# Side-chain changes in a minibinder against an Oreochromis immunoglobulin domain-containing protein

Target sequence: MVNLTVTGGSVILQSPVLPVMEGDDVTLLCKTKTTPSNLPAAFYKDGSLIRKQPTGHMTIQHVSRSDEGLYKCDISGHGESPSSWITVTEKPTTTASPTTTALFTFTSLSTTTAPTPGCPP

Starting binder sequence: SNLNELSKMSEAEMQLMFEGRAERYGTPEALAAHWRRNARIEAKDLESPEDRKELLKFKEKQLERMLKLWEERERLKALNQ

The predicted pose of the binder on its target:
């Protein structure tokens, strides 16, 4: 199991677990356990609505320190995701990396034992 | 019309928001400075002066709540050690 998914109901916010480097792109994906993708979603940062996305995902290009915060999302009729913290770290220069999107959400932190009971079929 | 709708935050969400920033900024003064700077950045995107005032008011209340949580954290530390 490589994906740390924060689940508090039927809605899941996929966000980076590791700190994001300033200047990188970050993609947040809001989905349900039962419906794989493409439901319209509202995204919140620190309690303020920042984006409504008909596609269920949003990308923050060239993240800055001000993009750091507590994020959650909501899908009408399905409820809200648990909140997830995103850390943005300072970088000395530019990044040349193509993207490190939220689709690539596993972490190298040791997740050793448990099967993933919160990961539905 | 405006993209910056305000959401109700649970006490648990306030705690997470506080913990992430408290760990990062280390003191209440640094947290407040960061919070205020970011609030001003976010307010710049709002067209209406009334919406800007409303956002800044909301952000100030969130800051007050976080400083209260900082107080509570210090009280808990005293009880534990």
């Amino acid at each position: 199991m490589v994906n740390l998914t924060v689940t508090g109901g039927s809605v899941i916010l996929q966000s980076p677990v590791l700190p994001v480097m300033e200047g990188d792109d970050v993609t947040l994906l809001c989905k349900t356990k039962t419906t794989p993708s493409n439901l319209p979603a509202a995204f919140y940062k620190d309690g303020s609505l920042i984006r409504k996305q008909p596609t269920g995902h949003m990308t923050i290009q060239h993240v800055s320190r001000s993009d750091e915060g507590l994020y959650k999302c909501d899908i009408s009729g399905h409820g809200e995701s648990p909140s997830s913290w995103i850390t943005v770290t300072e970088k000395p220069t530019t990044t040349a990396s193509p993207t490190t999107t939220a689709l690539f959400t596993f972490t190298s932190l040791s997740t050793t034992t448990a099967p993933t009971p919160g990961c539905p079929p | 019309s405006n993209l910056n709708e305000l959401s109700k935050m649970s006490e648990a969400e306030m705690q997470l928001m506080f913990e992430g920033r408290a760990e990062r900024y280390g003191t209440p003064e640094a947290l407040a400075a960061h919070w205020r700077r970011n609030a001003r950045i976010e307010a710049k995107d709002l067209e209406s002066p009334e919406d800007r005032k409303e956002l800044l008011k909301f952000k100030e209340k969130q800051l007050e709540r976080m400083l209260k949580l900082w107080e509570e954290r210090e009280r808990l530390k005293a009880l534990n050690q």

The target was an immunoglobulin domain-containing protein from Oreochromis, and the binder was an 81-residue helical miniprotein. All structures and outcomes here were computed, and no affinity was measured.

The site comprised the target's Tyr44–Leu49 stretch, which includes a loop at Asp46 and Gly47, and a neighbouring surface formed by Arg65, Ser66, Glu68–Leu70, Lys72, Glu80, Ser83 and Trp85. The binder's N-terminal loop lay along the first stretch, helix 1 covered much of the neighbouring surface, and helices 2 and 3 approached the Asp46 loop. Each step was compared with the current lead, initially the starting design.

## Helix 1 and the N-terminal loop

Step 1 combined S7T, L16D and R24Y, and predicted binding was far weaker. In the starting binder, Ser7 had contacted target Tyr44 and Gly47, Leu16 had rested on Leu70, and Arg24 had formed a salt bridge with Glu68. The variant could not be docked reliably, so the loss could not be traced to any one change.

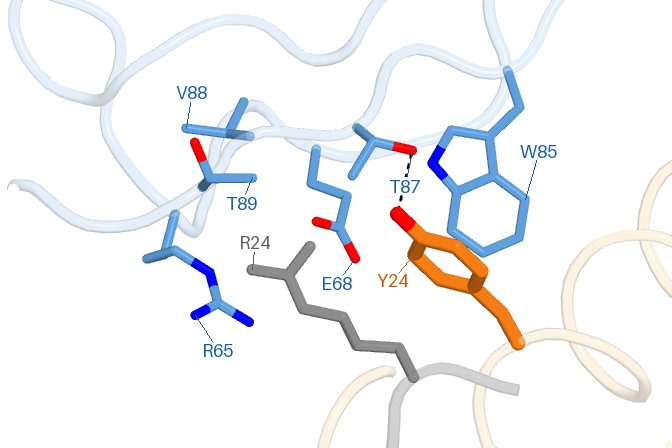
R24Y near target Arg65, Glu68 and Val88, with the old side chain gray, the new one orange and target residues blue. These views use one predicted model apiece and draw its polar contacts as dashes; the text counts only contacts that most of the models share.

Step 2, E5D with R21Y, was predicted to strengthen binding and became the current lead. Binder Tyr21 replaced the arginine's salt bridge to target Asp46 with a hydrogen bond, kept the bond to the Glu68 backbone, and lay against Asp46, Gly69 and Trp85. Binder Asp5 lost the contact with target Leu49, and Ser7 also disengaged. Tyrosine's combination of a flat ring and a hydroxyl was therefore the likelier source of the gain, although it was not tested alone.

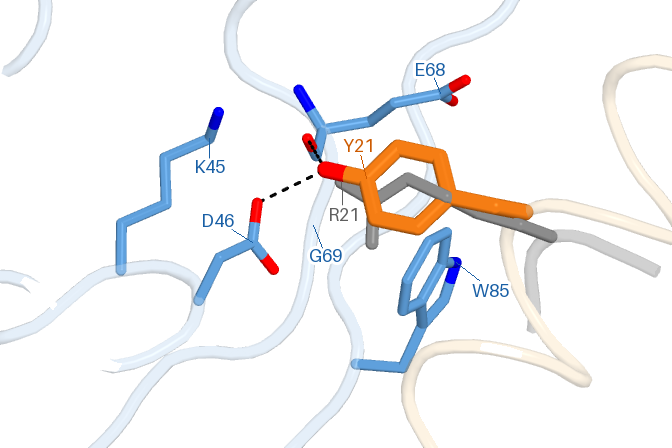
R21Y among target Asp46, Glu68, Gly69 and Trp85.

Step 3 introduced S7L, M17D and K59M, which ranked far worse. Binder Ser7 and Lys59 had made little contact in the current lead, whereas Met17 had packed against target Asp46 and Leu70. An aspartate there would remove nonpolar surface and face a like charge, but with no dependable pose this remained an inference.

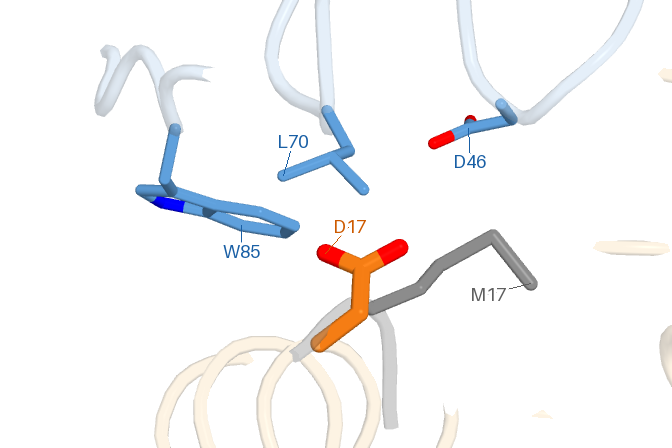
M17D near target Asp46, Leu70 and Trp85, with the variant laid onto the earlier design's pose.

With S1A, E13V and R24L in step 4, predicted affinity was much lower, and the binding mode was unresolved. Binder Ser1 had been free of the target. Glu13, however, had formed a salt bridge with target Lys72 and a hydrogen bond with Ser83, neither of which a valine side chain can make. Leucine likewise could not reproduce the pairing of Arg24 with target Glu68.

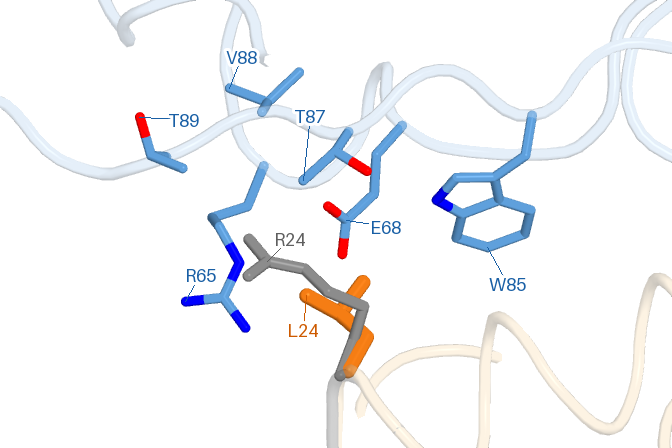
R24L near target Arg65, Glu68 and Val88, with the variant laid onto the earlier design's pose.

Step 5 tested R24A alone and left predicted binding essentially unchanged, so it was not kept. Binder Arg24 had paired with target Glu68 and bonded to the Val88 backbone, while also sitting near the positive Arg65. Alanine only grazed Arg65 and Glu68. Attraction and repulsion may have roughly cancelled, and losing this salt bridge seemed insufficient to explain steps 1 and 4.

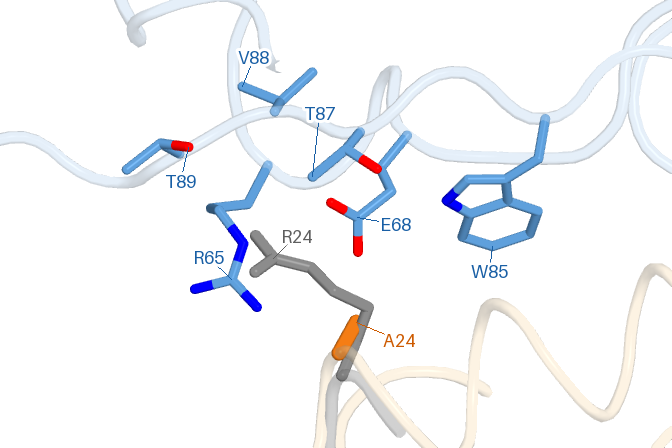
R24A beside target Arg65, Glu68 and Val88.

## Around the Asp46 loop and Leu70

Step 6 made the single change K59R in helix 3. Predicted affinity was higher, and the variant became the current lead. Where the binder's lysine had only brushed target Asp46 and Ser48, arginine hydrogen-bonded to the Asp46 backbone and to Ser48. The charge was the same, so the guanidinium group's reach and multiple donors probably mattered. Binder Asp5 and Ser7 also engaged target Leu49 and Tyr44, respectively.

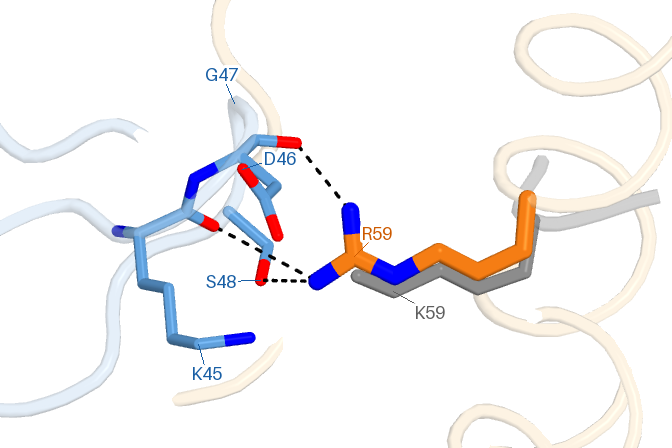
K59R next to target Asp46, Gly47 and Ser48.

L16E, in step 7, ranked about level with the current lead and was set aside. The binder's glutamate packed on target Leu70 as leucine had, presumably through its methylene groups, and binder Asn38 gained contact with Ser66. Position 16 thus tolerated a negative charge, at least on this longer side chain.

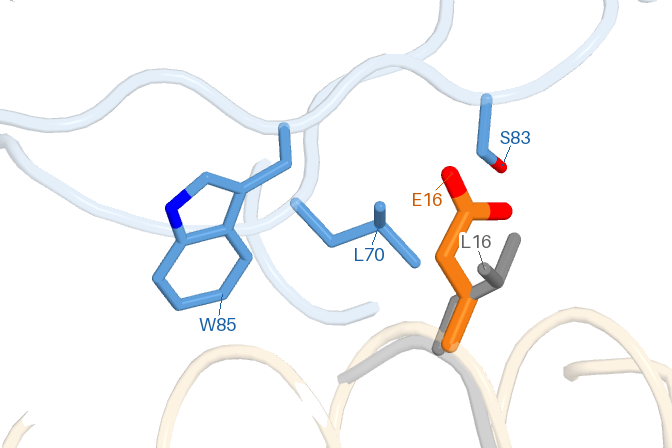
L16E with target Leu70, Ser83 and Trp85.

In step 8, Q62A was predicted to weaken binding. Binder Gln62 had hydrogen-bonded to the backbone of target Asp46, and alanine made no lasting contact. The N-terminal loop also lost its contacts with target Leu49 and Tyr44. The glutamine amide apparently helped hold the binder in register on the Asp46 loop.

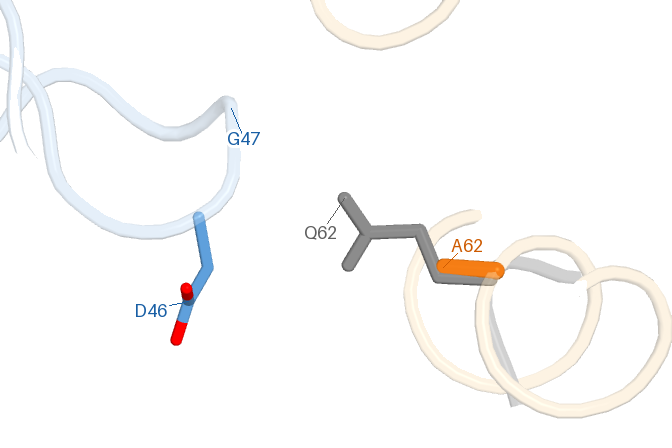
Q62A facing target Asp46 and Gly47.

Step 9, N38Q in helix 2, had no appreciable effect on predicted affinity and was not retained. Both binder amides merely skimmed target Ser66, so the extra methylene found no new partner.

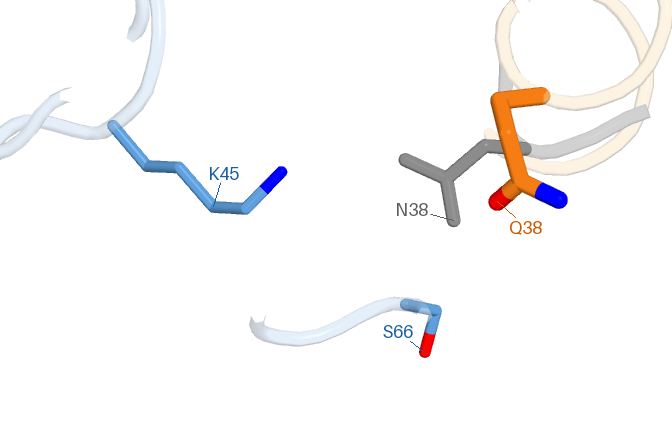
N38Q near target Lys45 and Ser66.

## The Lys72 and Trp85 surface and the N-terminal loop

Step 10 paired E13N with L76R; predicted binding was comparable, and the current lead stood. Binder Asn13 kept the hydrogen bond to target Ser83 and packed on Leu70. It gave up the salt bridge with Lys72 but also escaped the nearby negative charge of Glu80, possibly an even trade. Binder position 76 stayed clear of the target, and the N-terminal loop lost some contacts.

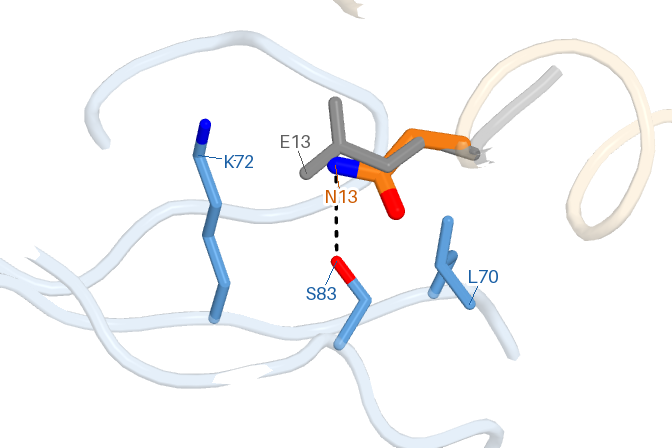
E13N among target Leu70, Lys72 and Ser83.

The ranking also held steady for L6M in step 11, which was not adopted. Binder Leu6 had packed against target Ser48, whereas the more flexible methionine only lightly touched Gly47 and Ser48. Binder Asn38 gained contact with Ser66. The fit at position 6 appeared undemanding.

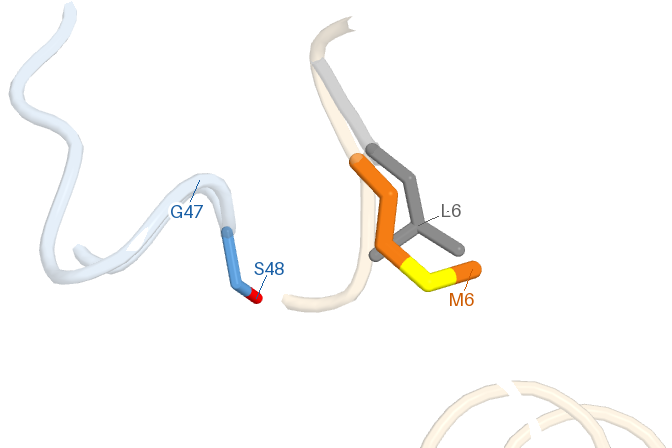
L6M beside target Gly47 and Ser48.

Step 12 combined D5E, E13P and Y21F and was predicted to weaken binding greatly. Binder Phe21 preserved the ring packing but, lacking a hydroxyl, lost the hydrogen bonds to target Asp46 and Glu68. Pro13 lost the polar contacts with Lys72 and Ser83 and may have distorted helix 1. The pose shifted, Glu5 scarcely reached target Leu49, and binder Ser7 lost its contacts. Any of these could have contributed.

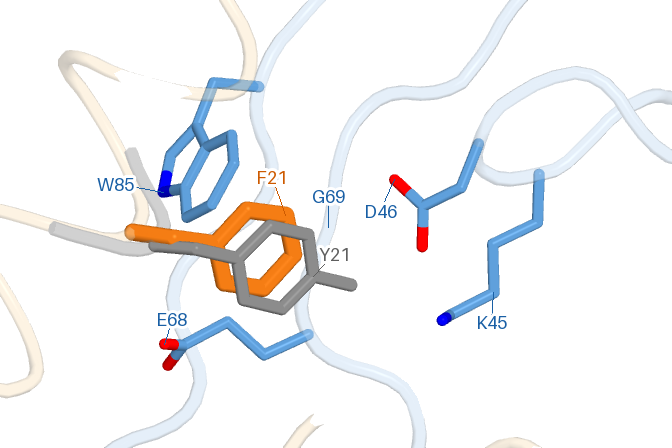
Y21F among target Asp46, Glu68, Gly69 and Trp85.

For E13Q with G20L, in step 13, predicted affinity was lower. Binder Gln13 hydrogen-bonded to target Lys72 and Glu80, in place of the salt bridge and the Ser83 bond, while Leu20 added packing on Trp85. Losing the Ser83 bond, which Asn13 had kept, or crowding near Trp85 might have been the cost, but the two changes were not separated.

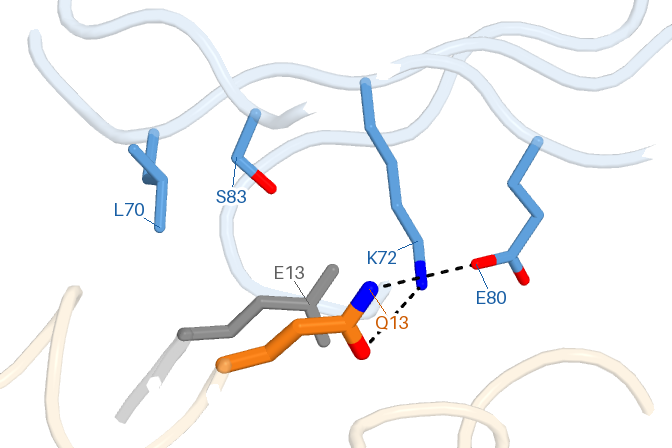
E13Q with target Lys72, Glu80 and Ser83.

## Both ends of the interface

Step 14, comprising E23R, R24L and F58N, ranked worse. Binder position 23 remained out of contact, and Leu24 kept only packing with target Glu68. Asn58 lost the contact that phenylalanine had made with target Gly47, and the N-terminal loop loosened. Because glycine leaves its backbone exposed to a flat ring, removing Phe58 was a plausible cause, though an unfavorable leucine at 24 could not be excluded.

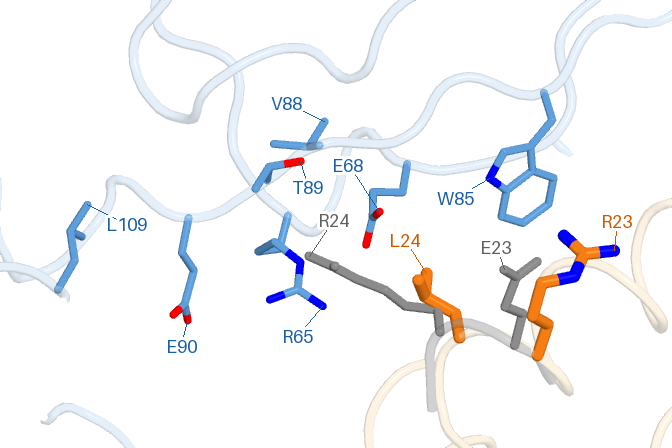
R24L and E23R near target Arg65, Glu68 and Val88.

Step 15 restored two starting residues through D5E and Y21R, and predicted binding was weaker. Binder Glu5 kept its contacts with target Leu49 and added a hydrogen bond to Tyr44. Arg21 regained the Asp46 salt bridge, but lost the packing on Asp46 and Gly69 and came close to the positive Lys45. Together with step 2, this suggested that tyrosine suited the position better.

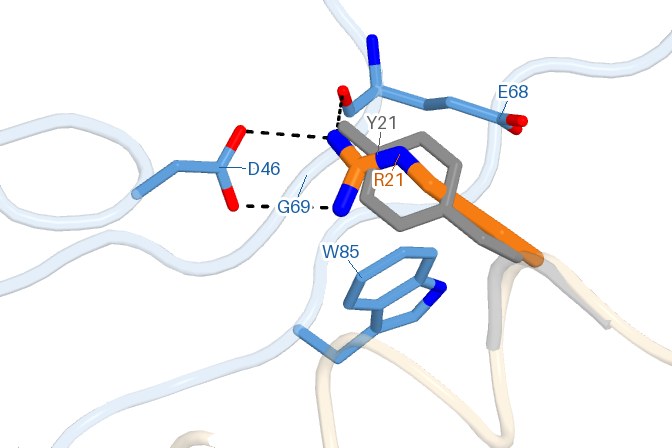
Y21R among target Asp46, Glu68, Gly69 and Trp85, with the old binder laid onto the new pose.

Step 16 brought together D5L, R24A and A33E; predicted affinity was higher, making this the current lead. Binder Leu5 kept the backbone hydrogen bond with target Leu49. Ala24 gave up the Glu68 salt bridge, removed the like charge near Arg65, and bonded to Arg65 through its backbone. Glu33 made no steady contact, and binder Leu16 eased away from Leu70. R24A alone had been neutral in an earlier lead, and the contacts did not clearly explain this gain.

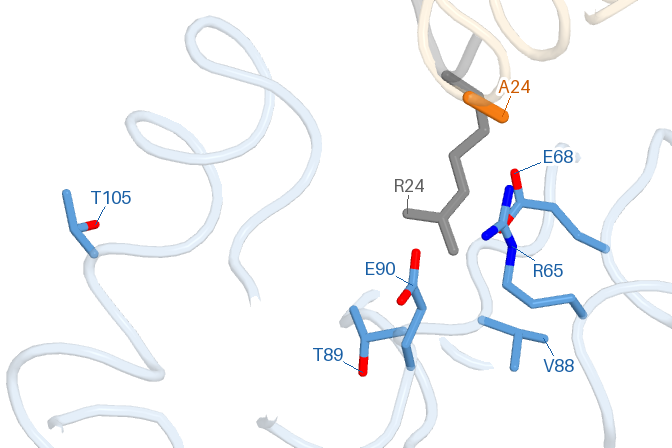
R24A near target Arg65, Glu68 and Val88.

With L16V in step 17, predicted binding was much the same, and the change was not kept. Binder Leu16 had by then only brushed target Leu70, Ser83 and Trp85. Valine packed on Leu70 without evident benefit, consistent with the tolerance seen for glutamate.

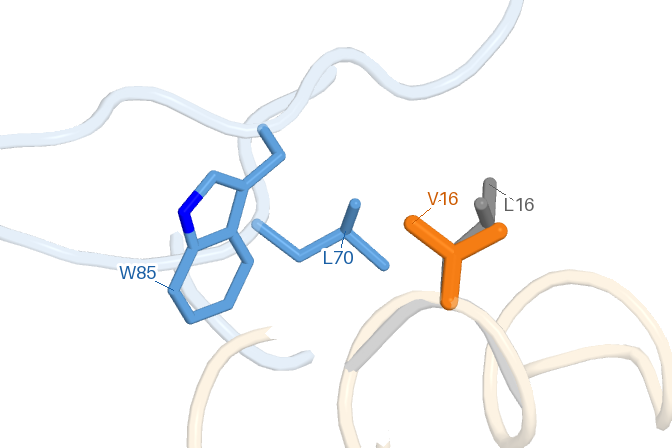
L16V near target Leu70 and Trp85, with the old binder laid onto the new pose.

## The interface as a whole

The best design came from step 16. It carried E5L, R21Y, R24A, A33E and K59R relative to the start, ranked far better, and had a confidently predicted interface.

Final binder sequence: SNLNLLSKMSEAEMQLMFEGYAEAYGTPEALAEHWRRNARIEAKDLESPEDRKELLKFREKQLERMLKLWEERERLKALNQ

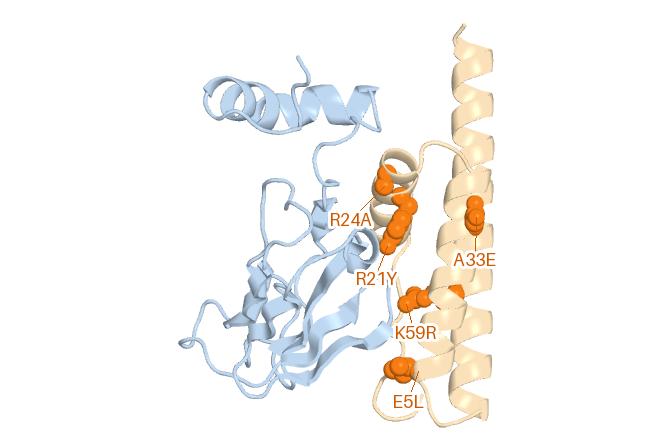
The final complex, with the target pale blue, the binder pale orange and side chains that differ from the start as orange spheres.

The predictions favored a binder that surrounded the target's Asp46 loop with hydrogen bonds and packing. The firmest evidence, from single changes, supported long hydrogen-bond donors at binder positions 59 and 62, namely arginine and glutamine. Combined changes pointed to tyrosine at 21, bonding to target Asp46 and Glu68 while resting on Gly69 and Trp85. They also supported nonpolar Met17 over target Asp46 and Leu70, aromatic Phe58 over Gly47, and a polar residue at 13 able to reach Ser83. The binder's N-terminal loop added backbone hydrogen bonds from positions 5 and 7 to target Leu49 and Gly47.

Binder positions 6, 16 and 38 showed some tolerance, and alanine sufficed at 24. The predictions argued against truncating Gln62 and, less directly, against aspartate at 17, valine or proline at 13, removing the Tyr21 hydroxyl or the Phe58 ring, and relying on salt bridges that sit beside a like charge on the target.